User: How does a nanobody grip a surface that mixes charged side chains, small hydrophobic patches and exposed backbone? My target is a DALR anticodon-binding domain-containing protein from Pseudomonadota.

Target: DGANLLAGHRRASNILKAEAKKGELPTGMVQTGLPGQPEAEVALAFAVGAARTAVDAALEREDFAAAMTALAGLRAPVDAFFDQVMVNSEVPAERDNRLKLLGQVRDVMGRVADFGRIAG

Starting nanobody: EVQLVESGGGLVQPGGSLRLSCVGSGRTFDIPKMGWYRQAPGQEPEFLARITWSGKIKYADSVKGRFTISRDLAKSTVYLQMDYLKPEDTAVYYCNAVSQLERPEAWGQGTQVTVSS

Backbone model:
């Protein structure tokens, strides 16, 4: 799971870097409930929020195992999102929301990316 | 921009096997799906197999059970193992990659597979 989480973090980061070269990345809250919004996008949005809360709590008490467990729960939603959802939508609001969501994925996974150095 | 290079084609007897490789370079990080197609002279292109980012695989009915797609993420390489080859499998085989960020999708130049006595 560690290697797969690092791969997801790298992929989100590289997509965001590529889009940042084209212009300023969108900011603001990730939205759910949008018309026609892919189920995988909605599921990832909720999963990232839950993971962020759990990781924050685990790191507050220095429970790194709990933090990694919380992040492991992101693997399936991240895989489903990358498999099923096209980030480069023709509809700007959809594209912006997906880029904001990838930003949250990068940020949450990045909080624990250094654990590989510590554990190794 | 993604670039794809196929290899592993050649002449093989009926019943034989070949393993095709497709090496990607460039921006491989934004490819959610890679796959294989083939085209015989005068025929429409035929989908064969596809593998997604998460590793989900789909095969065309015509090759299911005989062809196996796999990949090595570290090498940005996708493979097509072809077993029990038949003369009907004679075609140019193409690797394909669908980009998340840019169009059109990437295609390789193709590799010839000939199944003949």
């Amino acid at each position: 799971d560690g290697a797969n989480l690092l791969a997801g973090h790298r992929r989100a980061s590289n997509i965001l870097k590529a889009e940042a070269k084209k212009g300023e990345l969108p900011t603001g809250m990730v939205q759910t409930g949008l018309p026609g919004q892919p189920e995988a996008e909605v599921a990832l949005a909720f999963a990232v929020g839950a993971a962020r809360t759990a990781v924050d709590a685990a790191l507050e008490r220095e429970d790194f195992a709990a933090a990694m467990t919380a992040l492991a729960g992101l693997r399936a939603p991240v895989d489903a999102f990358f498999d099923q959802v096209m980030v480069n939508s023709e509809v700007p609001a959809e594209r912006d929301n997906r880029l904001k969501l990838l930003g949250q994925v990068r940020d949450v996974m990045g909080r624990v990316a250094d654990f590989g150095r510590i554990a190794g | 921009e993604v670039q794809l290079v196929e290899s592993g084609g050649g002449l093989v007897q009926p019943g034989g096997s070949l393993r095709l490789s497709c090496v990607g370079s460039g921006r491989t990080f934004d490819i959610p799906k890679m796959g294989w197609y083939r085209q015989a002279p005068g025929q429409e292109p035929e989908f064969l197999a596809r593998i997604t980012w998460s590793g989900k695989i789909k095969y065309a009915d015509s090759v299911k059970g005989r062809f196996t797609i796999s990949r090595d993420l570290a090498k940005s390489t996708v493979y097509l193992q072809m077993d029990y080859l038949k003369p009907e499998d004679t075609a140019v085989y193409y690797c394909n990659a669908v980009s998340q960020l840019e169009r059109p999708e990437a295609w390789g130049q193709g590799t010839q597979v000939t199944v003949s006595s």

Reply: It has to cover the nonpolar patches while replacing the hydrogen bonds that polar groups lose with water. All structures and outcomes here are computed, not measured. Numbering is sequential along each chain, without an antibody scheme.

The site comprises two helical stretches, spanning target Ala7 to Lys22 and Asp79 to Gln84, and a loop from Val85 to Glu90. The binder meets it with CDR1 (around Phe29), CDR2 (around Trp53) and CDR3 (around Gln100). Each candidate is compared with the parent, the best design so far.

User: Is the candidate with P32Q and K33R better, worse or tied?

Reply: Far better, by prediction, and it becomes the parent. In CDR1, Pro32 only grazes target Arg11 and Phe82, whereas Gln32 hydrogen-bonds to the backbone of target Phe82 and Val85. Arg33 loses lysine's faint touch on target Asp83, while binder Asp30 and Gln100 gain bonds to Arg11. The glutamine amide is the likelier contributor, though the changes come together.

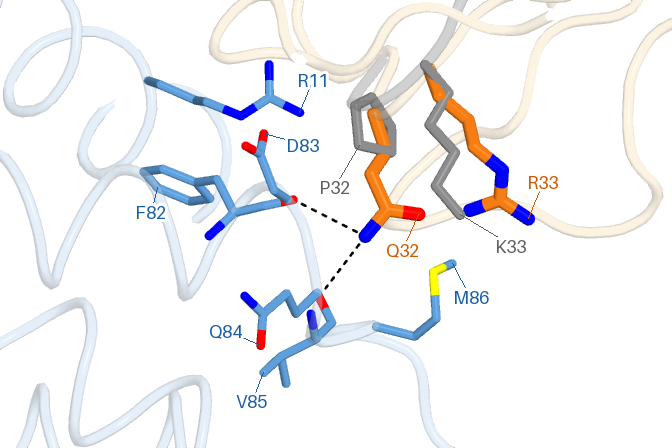
P32Q and K33R near target Arg11 and Phe82 to Met86, with old side chains gray, new ones orange and target residues blue. These views use one predicted model apiece and draw its polar contacts as dashes; the text counts only contacts that most of the models share.

User: What happens to binding with K56I and E105P?

Reply: It probably stays level, so the parent stands. CDR2 position 56 skims target Asp83 either way, and CDR3 position 105 has no lasting contact. Binder Arg103 loses its salt bridge to target Glu90, apparently at little cost.

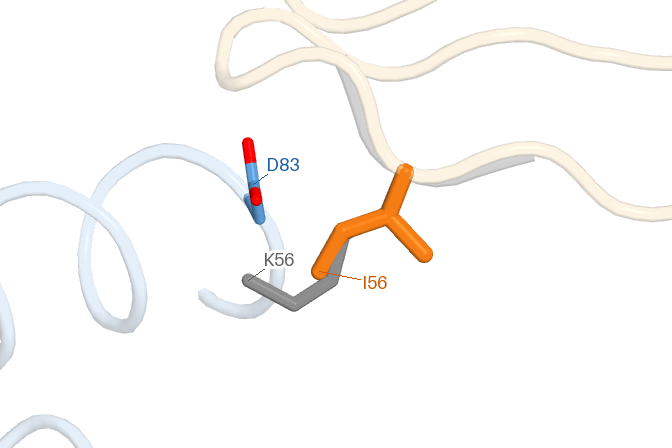
K56I beside target Asp83.

User: Would K56T, E102H and R103K make a stronger or weaker candidate?

Reply: Weaker, the prediction suggests. Thr56 gains a hydrogen bond to target Asp83, His102 stays unengaged, and Lys103 keeps the Glu90 salt bridge but loses the packing. Binder Gln32 trades its bond to target Val85 for one to Asp83, and Trp53 and Gln100 lose contacts, which may outweigh the gain.

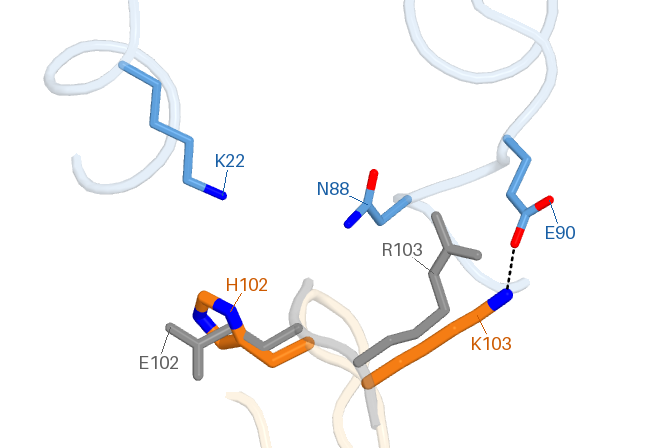
R103K and E102H with target Lys22, Asn88 and Glu90.

User: How would you tag F29Y with K56E?

Reply: Predicted worse. Phe29 packs against target Asn14 and Ile15; tyrosine leaves Ile15 for Ala18. Glu56 also places a negative charge beside target Asp83. Either could hurt.

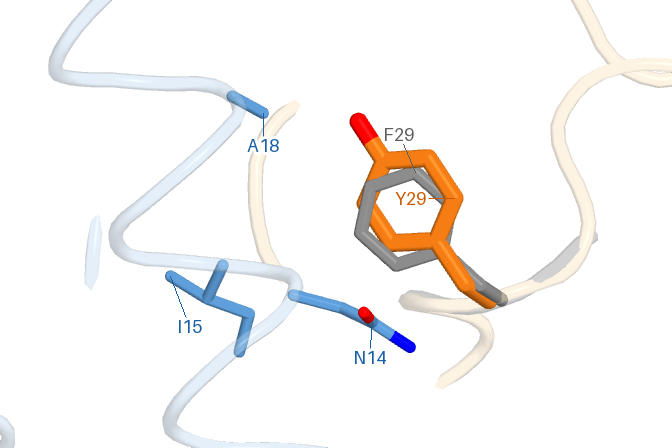
F29Y with target Asn14, Ile15 and Ala18.

User: What do F29P and S54E do to binding?

Reply: It probably deteriorates sharply, and no reliable complex emerges. Proline removes the binder's aromatic ring and backbone NH. Ser54 sits against target Asp79 and bonds to Asp83, so glutamate there would plausibly be repelled.

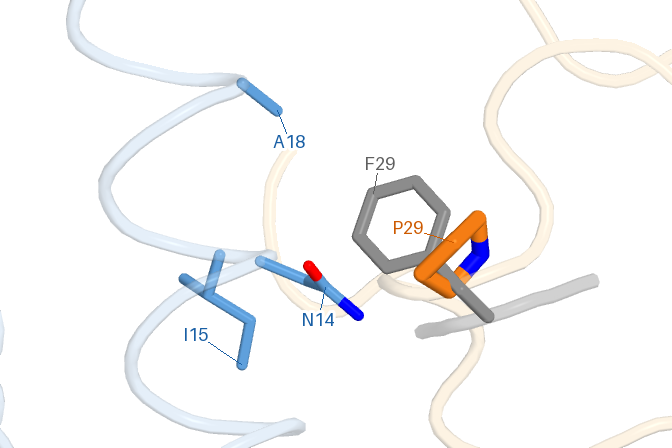
F29P with target Asn14, Ile15 and Ala18.

User: Stronger or weaker with V98G, L101P and R103G?

Reply: Much weaker in the model, with the docking uncertain. In the parent, Val98 brushes target Met86, Arg103 pairs with Glu90, and Leu101 covers Ile15, Glu19 and Val87 while its backbone bonds to Asn88. Two glycines and a proline strip side-chain bulk and may reshape CDR3.

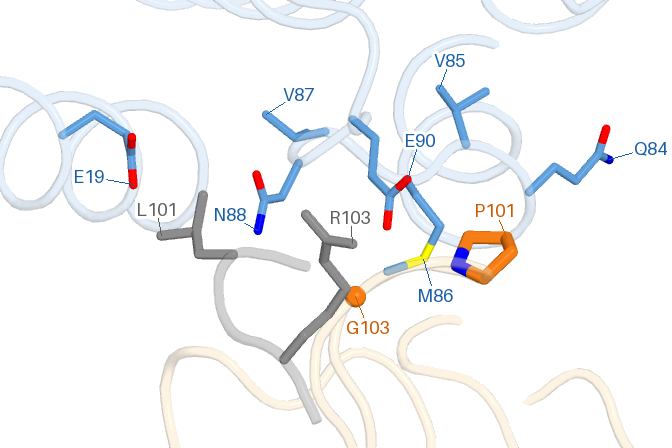
L101P and R103G laid onto the parent's pose, with target Glu19, Gln84 to Asn88, and Glu90.

User: Your verdict on F29K with I31V?

Reply: Far worse, as computed. Both binder positions keep their backbone bonds to target Arg11, but Lys29 loses the packing on Asn14 and Ile15. A flexible, charged chain is probably a poor substitute for the ring.

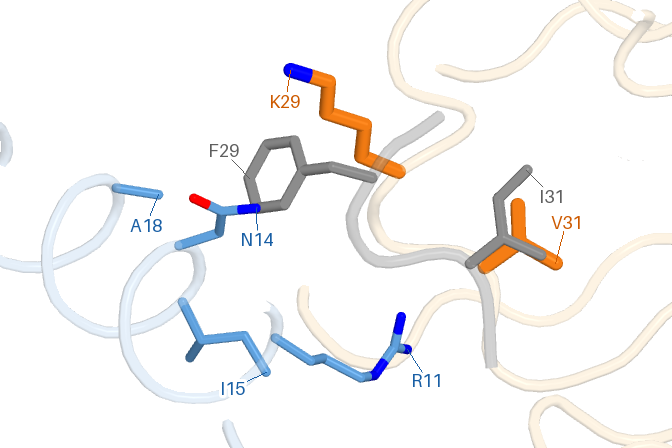
F29K and I31V with target Arg11, Asn14, Ile15 and Ala18.

User: How does binding respond to R33K, K56I and K58N?

Reply: It probably improves, and this becomes the parent. The restored Lys33 and the new Ile56 only graze target Asp83, position 58 has no steady contact, and binder Arg103 loses its Glu90 salt bridge. The contacts don't explain the gain.

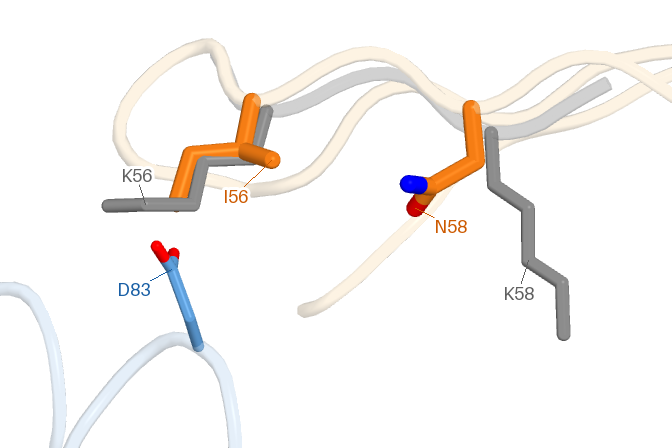
K56I and K58N with target Asp83.

User: Would S99Q with E102F be stronger or weaker?

Reply: Weaker, by prediction. Position 99 skims target Met86 either way. In this parent, Glu102 forms a salt bridge with target Lys22; phenylalanine gives that up for a slight touch on Met86, probably a poor trade.

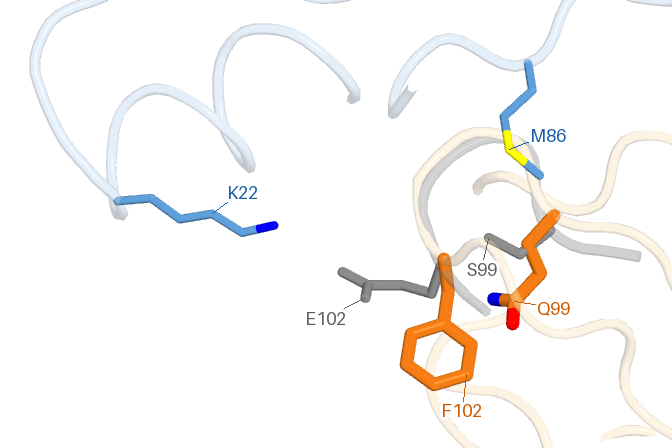
E102F and S99Q with target Lys22 and Met86.

User: Better, worse or tied for S99T with P104E?

Reply: A predicted tie, so the parent stays. Neither new CDR3 residue holds on to the target. Nearby shifts may cancel: binder Gln100, for example, gains packing on target Ile15 but loses its Arg11 bond.

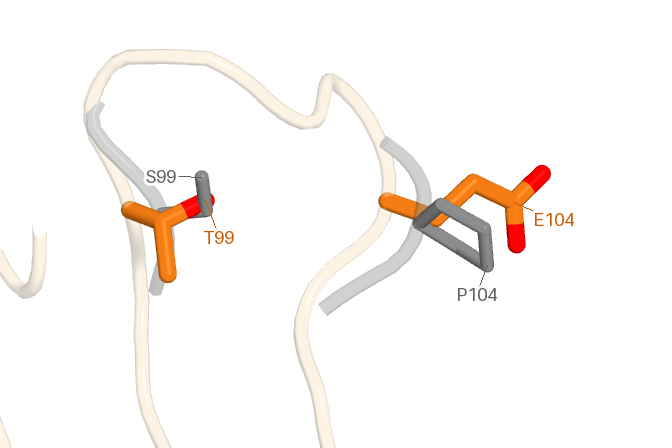
S99T and P104E, with no target residue close enough to draw.

User: What happens with F29A and W53D?

Reply: Binding probably falls steeply, with no dependable pose. Alanine removes the Phe29 ring, while Trp53 normally spreads across target Ala7, Gly8, Arg11, Asp79 and Phe82. Aspartate cannot cover that patch and would bring negative charge near Asp79 and Asp83.

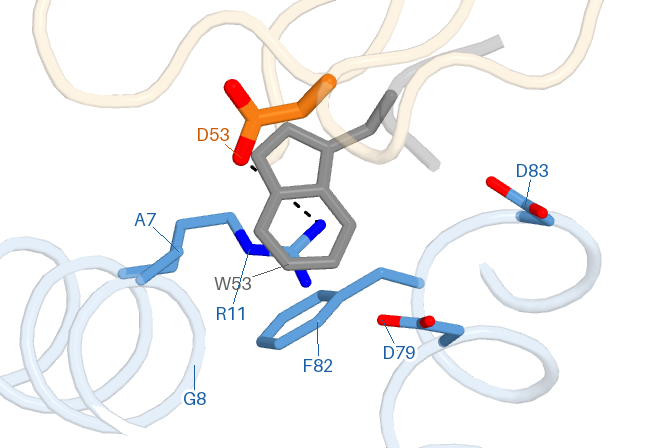
W53D with target Ala7, Gly8, Arg11, Asp79, Phe82 and Asp83.

User: Does F29Q with L101P strengthen or weaken the design?

Reply: The model has it much weaker and cannot place it confidently. Both original binder residues rest on target Ile15, so that hydrophobic side chain presumably loses cover from both. Proline may also disturb the backbone bond to target Asn88.

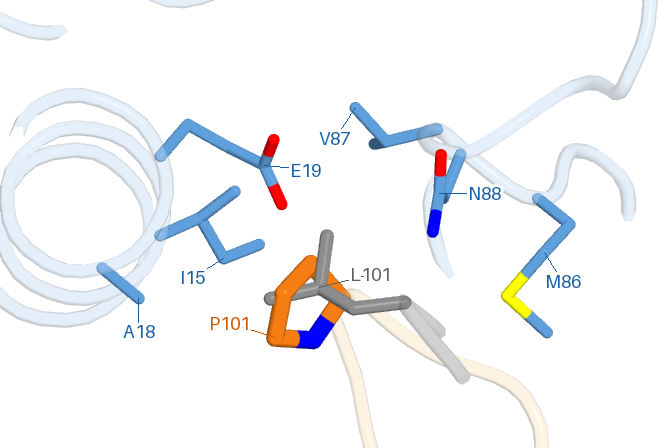
L101P with target Ile15, Ala18, Glu19 and Met86 to Asn88.

User: Which tag fits Q100W, E102W and R103Y?

Reply: Predicted far worse, without a trustworthy pose. Gln100 hydrogen-bonds to target Arg11 and the backbone of Phe82, Val85 and Val87, a network that bulky tryptophan is unlikely to preserve. The other aromatics replace Glu102, the partner of target Lys22, and Arg103, which lies on Met86.

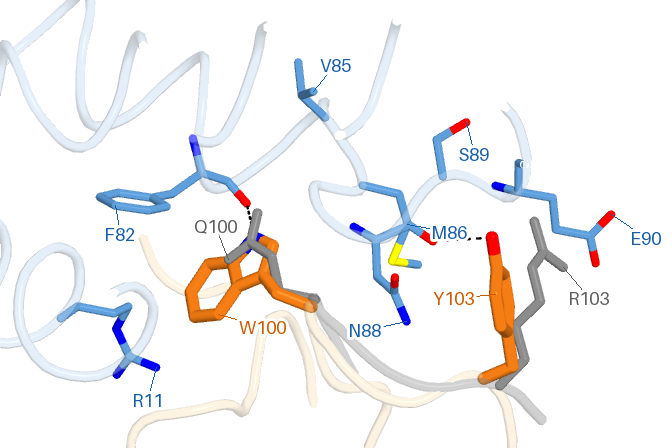
Q100W and R103Y with target Arg11, Phe82 and Val85 to Glu90.

User: What becomes of binding with M34R and E105P?

Reply: It probably improves, and this candidate becomes the parent. Neither position, in CDR1 or CDR3, makes steady target contact before or after. An effect on loop shape or overall charge is possible, but the contacts offer no explanation.

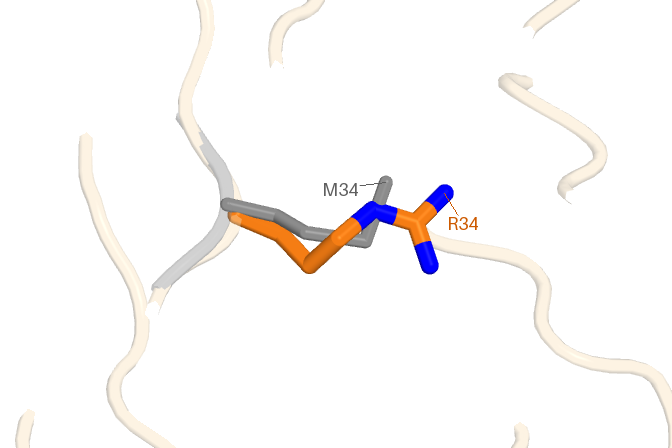
M34R, with no target residue close enough to draw.

User: Stronger or weaker with F29Q and D30N?

Reply: Much weaker, the model suggests. Gln29 keeps its backbone bond to target Arg11 but loses the packing on Asn14, Ile15 and Ala18. Asn30 loses its own Arg11 bond, and binder Glu102 parts from target Lys22. Lost packing at 29 again seems a likely contributor.

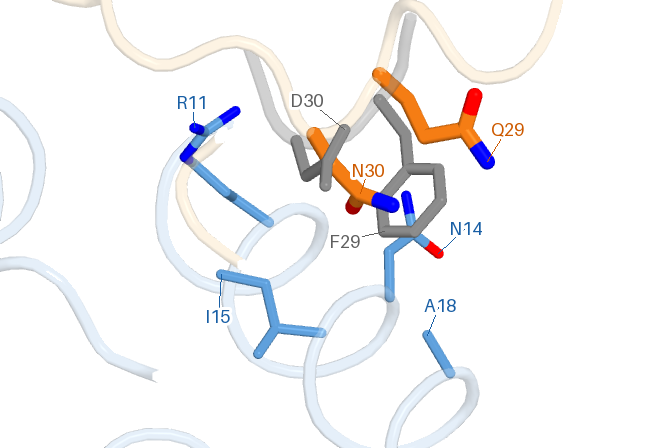
F29Q and D30N with target Arg11, Asn14, Ile15 and Ala18.

User: How do you rate F29Y, D30E and E102S?

Reply: Worse, by prediction. Tyr29 again misses target Ile15, Glu30 loses the backbone bond to Arg11, and Ser102 gives up the Lys22 salt bridge. Relief from repulsion with target Glu19 and a renewed bridge between binder Arg103 and target Glu90 apparently don't compensate.

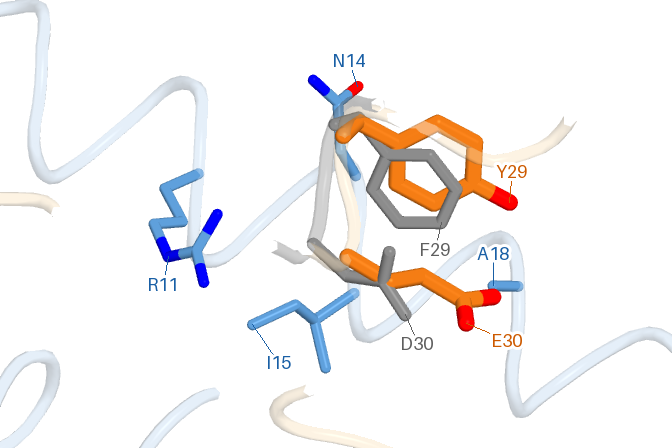
F29Y and D30E with target Arg11, Asn14, Ile15 and Ala18.

User: How does binding fare with S54A and E102G?

Reply: It probably deteriorates greatly. Ala54 keeps the backbone bond to target Asp83 but lacks serine's hydroxyl bond. Gly102 loses target Lys22, and binder Leu101 slips off Ile15 and Glu19, perhaps because glycine loosens CDR3.

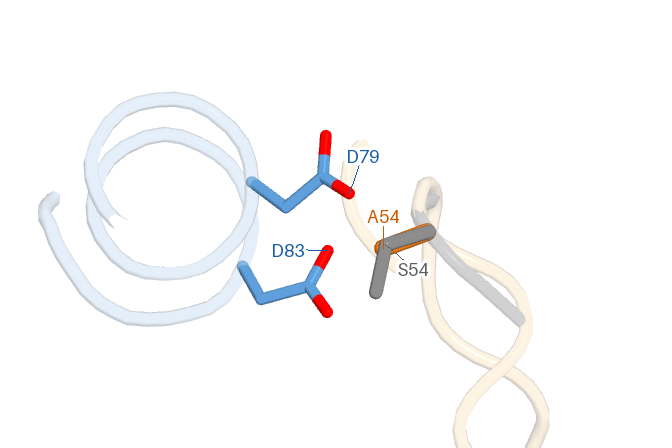
S54A with target Asp79 and Asp83.

User: Would I57T, N58K and R103L be stronger or weaker?

Reply: Weaker, as modelled. Neither CDR2 position engages the target before or after. Leu103 still packs on target Met86 but loses arginine's hydrogen bond to the Asn88 backbone, which may account for the decline.

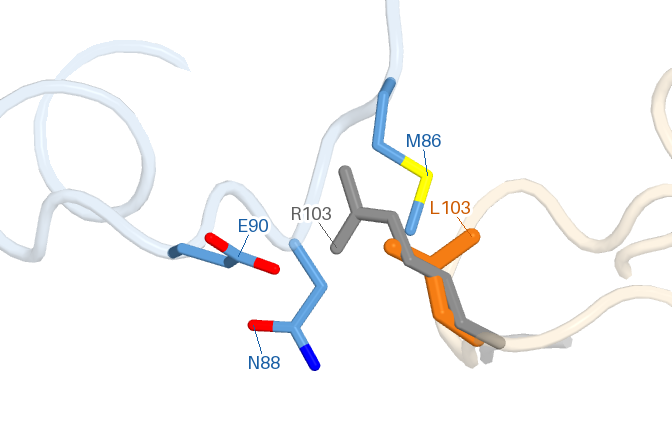
R103L with target Met86, Asn88 and Glu90.

User: Better, worse or tied for F29Y with L101G?

Reply: Far worse in the prediction, with no convincing complex. Glycine removes the leucine that covers target Ile15, Glu19 and Val87. Other Tyr29 candidates decline less, which points toward L101G without isolating it.

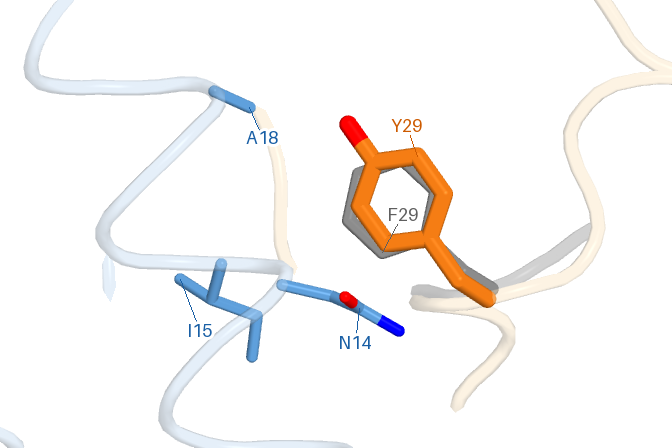
F29Y with target Asn14, Ile15 and Ala18.

User: Which design comes out best overall?

Reply: The one carrying P32Q, M34R, K56I, K58N and E105P, with position 33 back to lysine. It is predicted to bind far better than the start, with a confidently modelled interface.

Final nanobody: EVQLVESGGGLVQPGGSLRLSCVGSGRTFDIQKRGWYRQAPGQEPEFLARITWSGIINYADSVKGRFTISRDLAKSTVYLQMDYLKPEDTAVYYCNAVSQLERPPAWGQGTQVTVSS

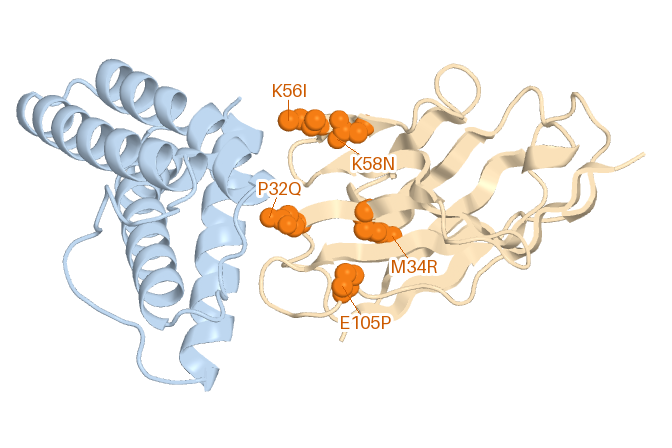
The final complex, with the target pale blue, the binder pale orange and side chains differing from the start as orange spheres.

User: So what does this target want from a binder?

Reply: The predictions favor hydrophobic cover framed by hydrogen bonds, although no change is tested alone. For cover, they favor binder Phe29 and Leu101 around target Ile15, and Trp53 over the patch between Ala7 and Phe82.

Among polar contacts, they favor glutamines at binder positions 32 and 100 to satisfy the target backbone around Phe82 and Val85, the backbone of binder residues 29 to 31 against target Arg11, and small hydroxyl side chains, Thr52 and Ser54, for target Asp83. At the edge, binder Glu102 suits target Lys22 and Arg103 suits Met86 and Asn88, while a salt bridge to Glu90 seems dispensable.

They disfavor replacing Phe29, even with tyrosine, putting acidic side chains near target Asp79 and Asp83, and filling binder positions 100 to 103 with glycine, proline or bulky aromatics.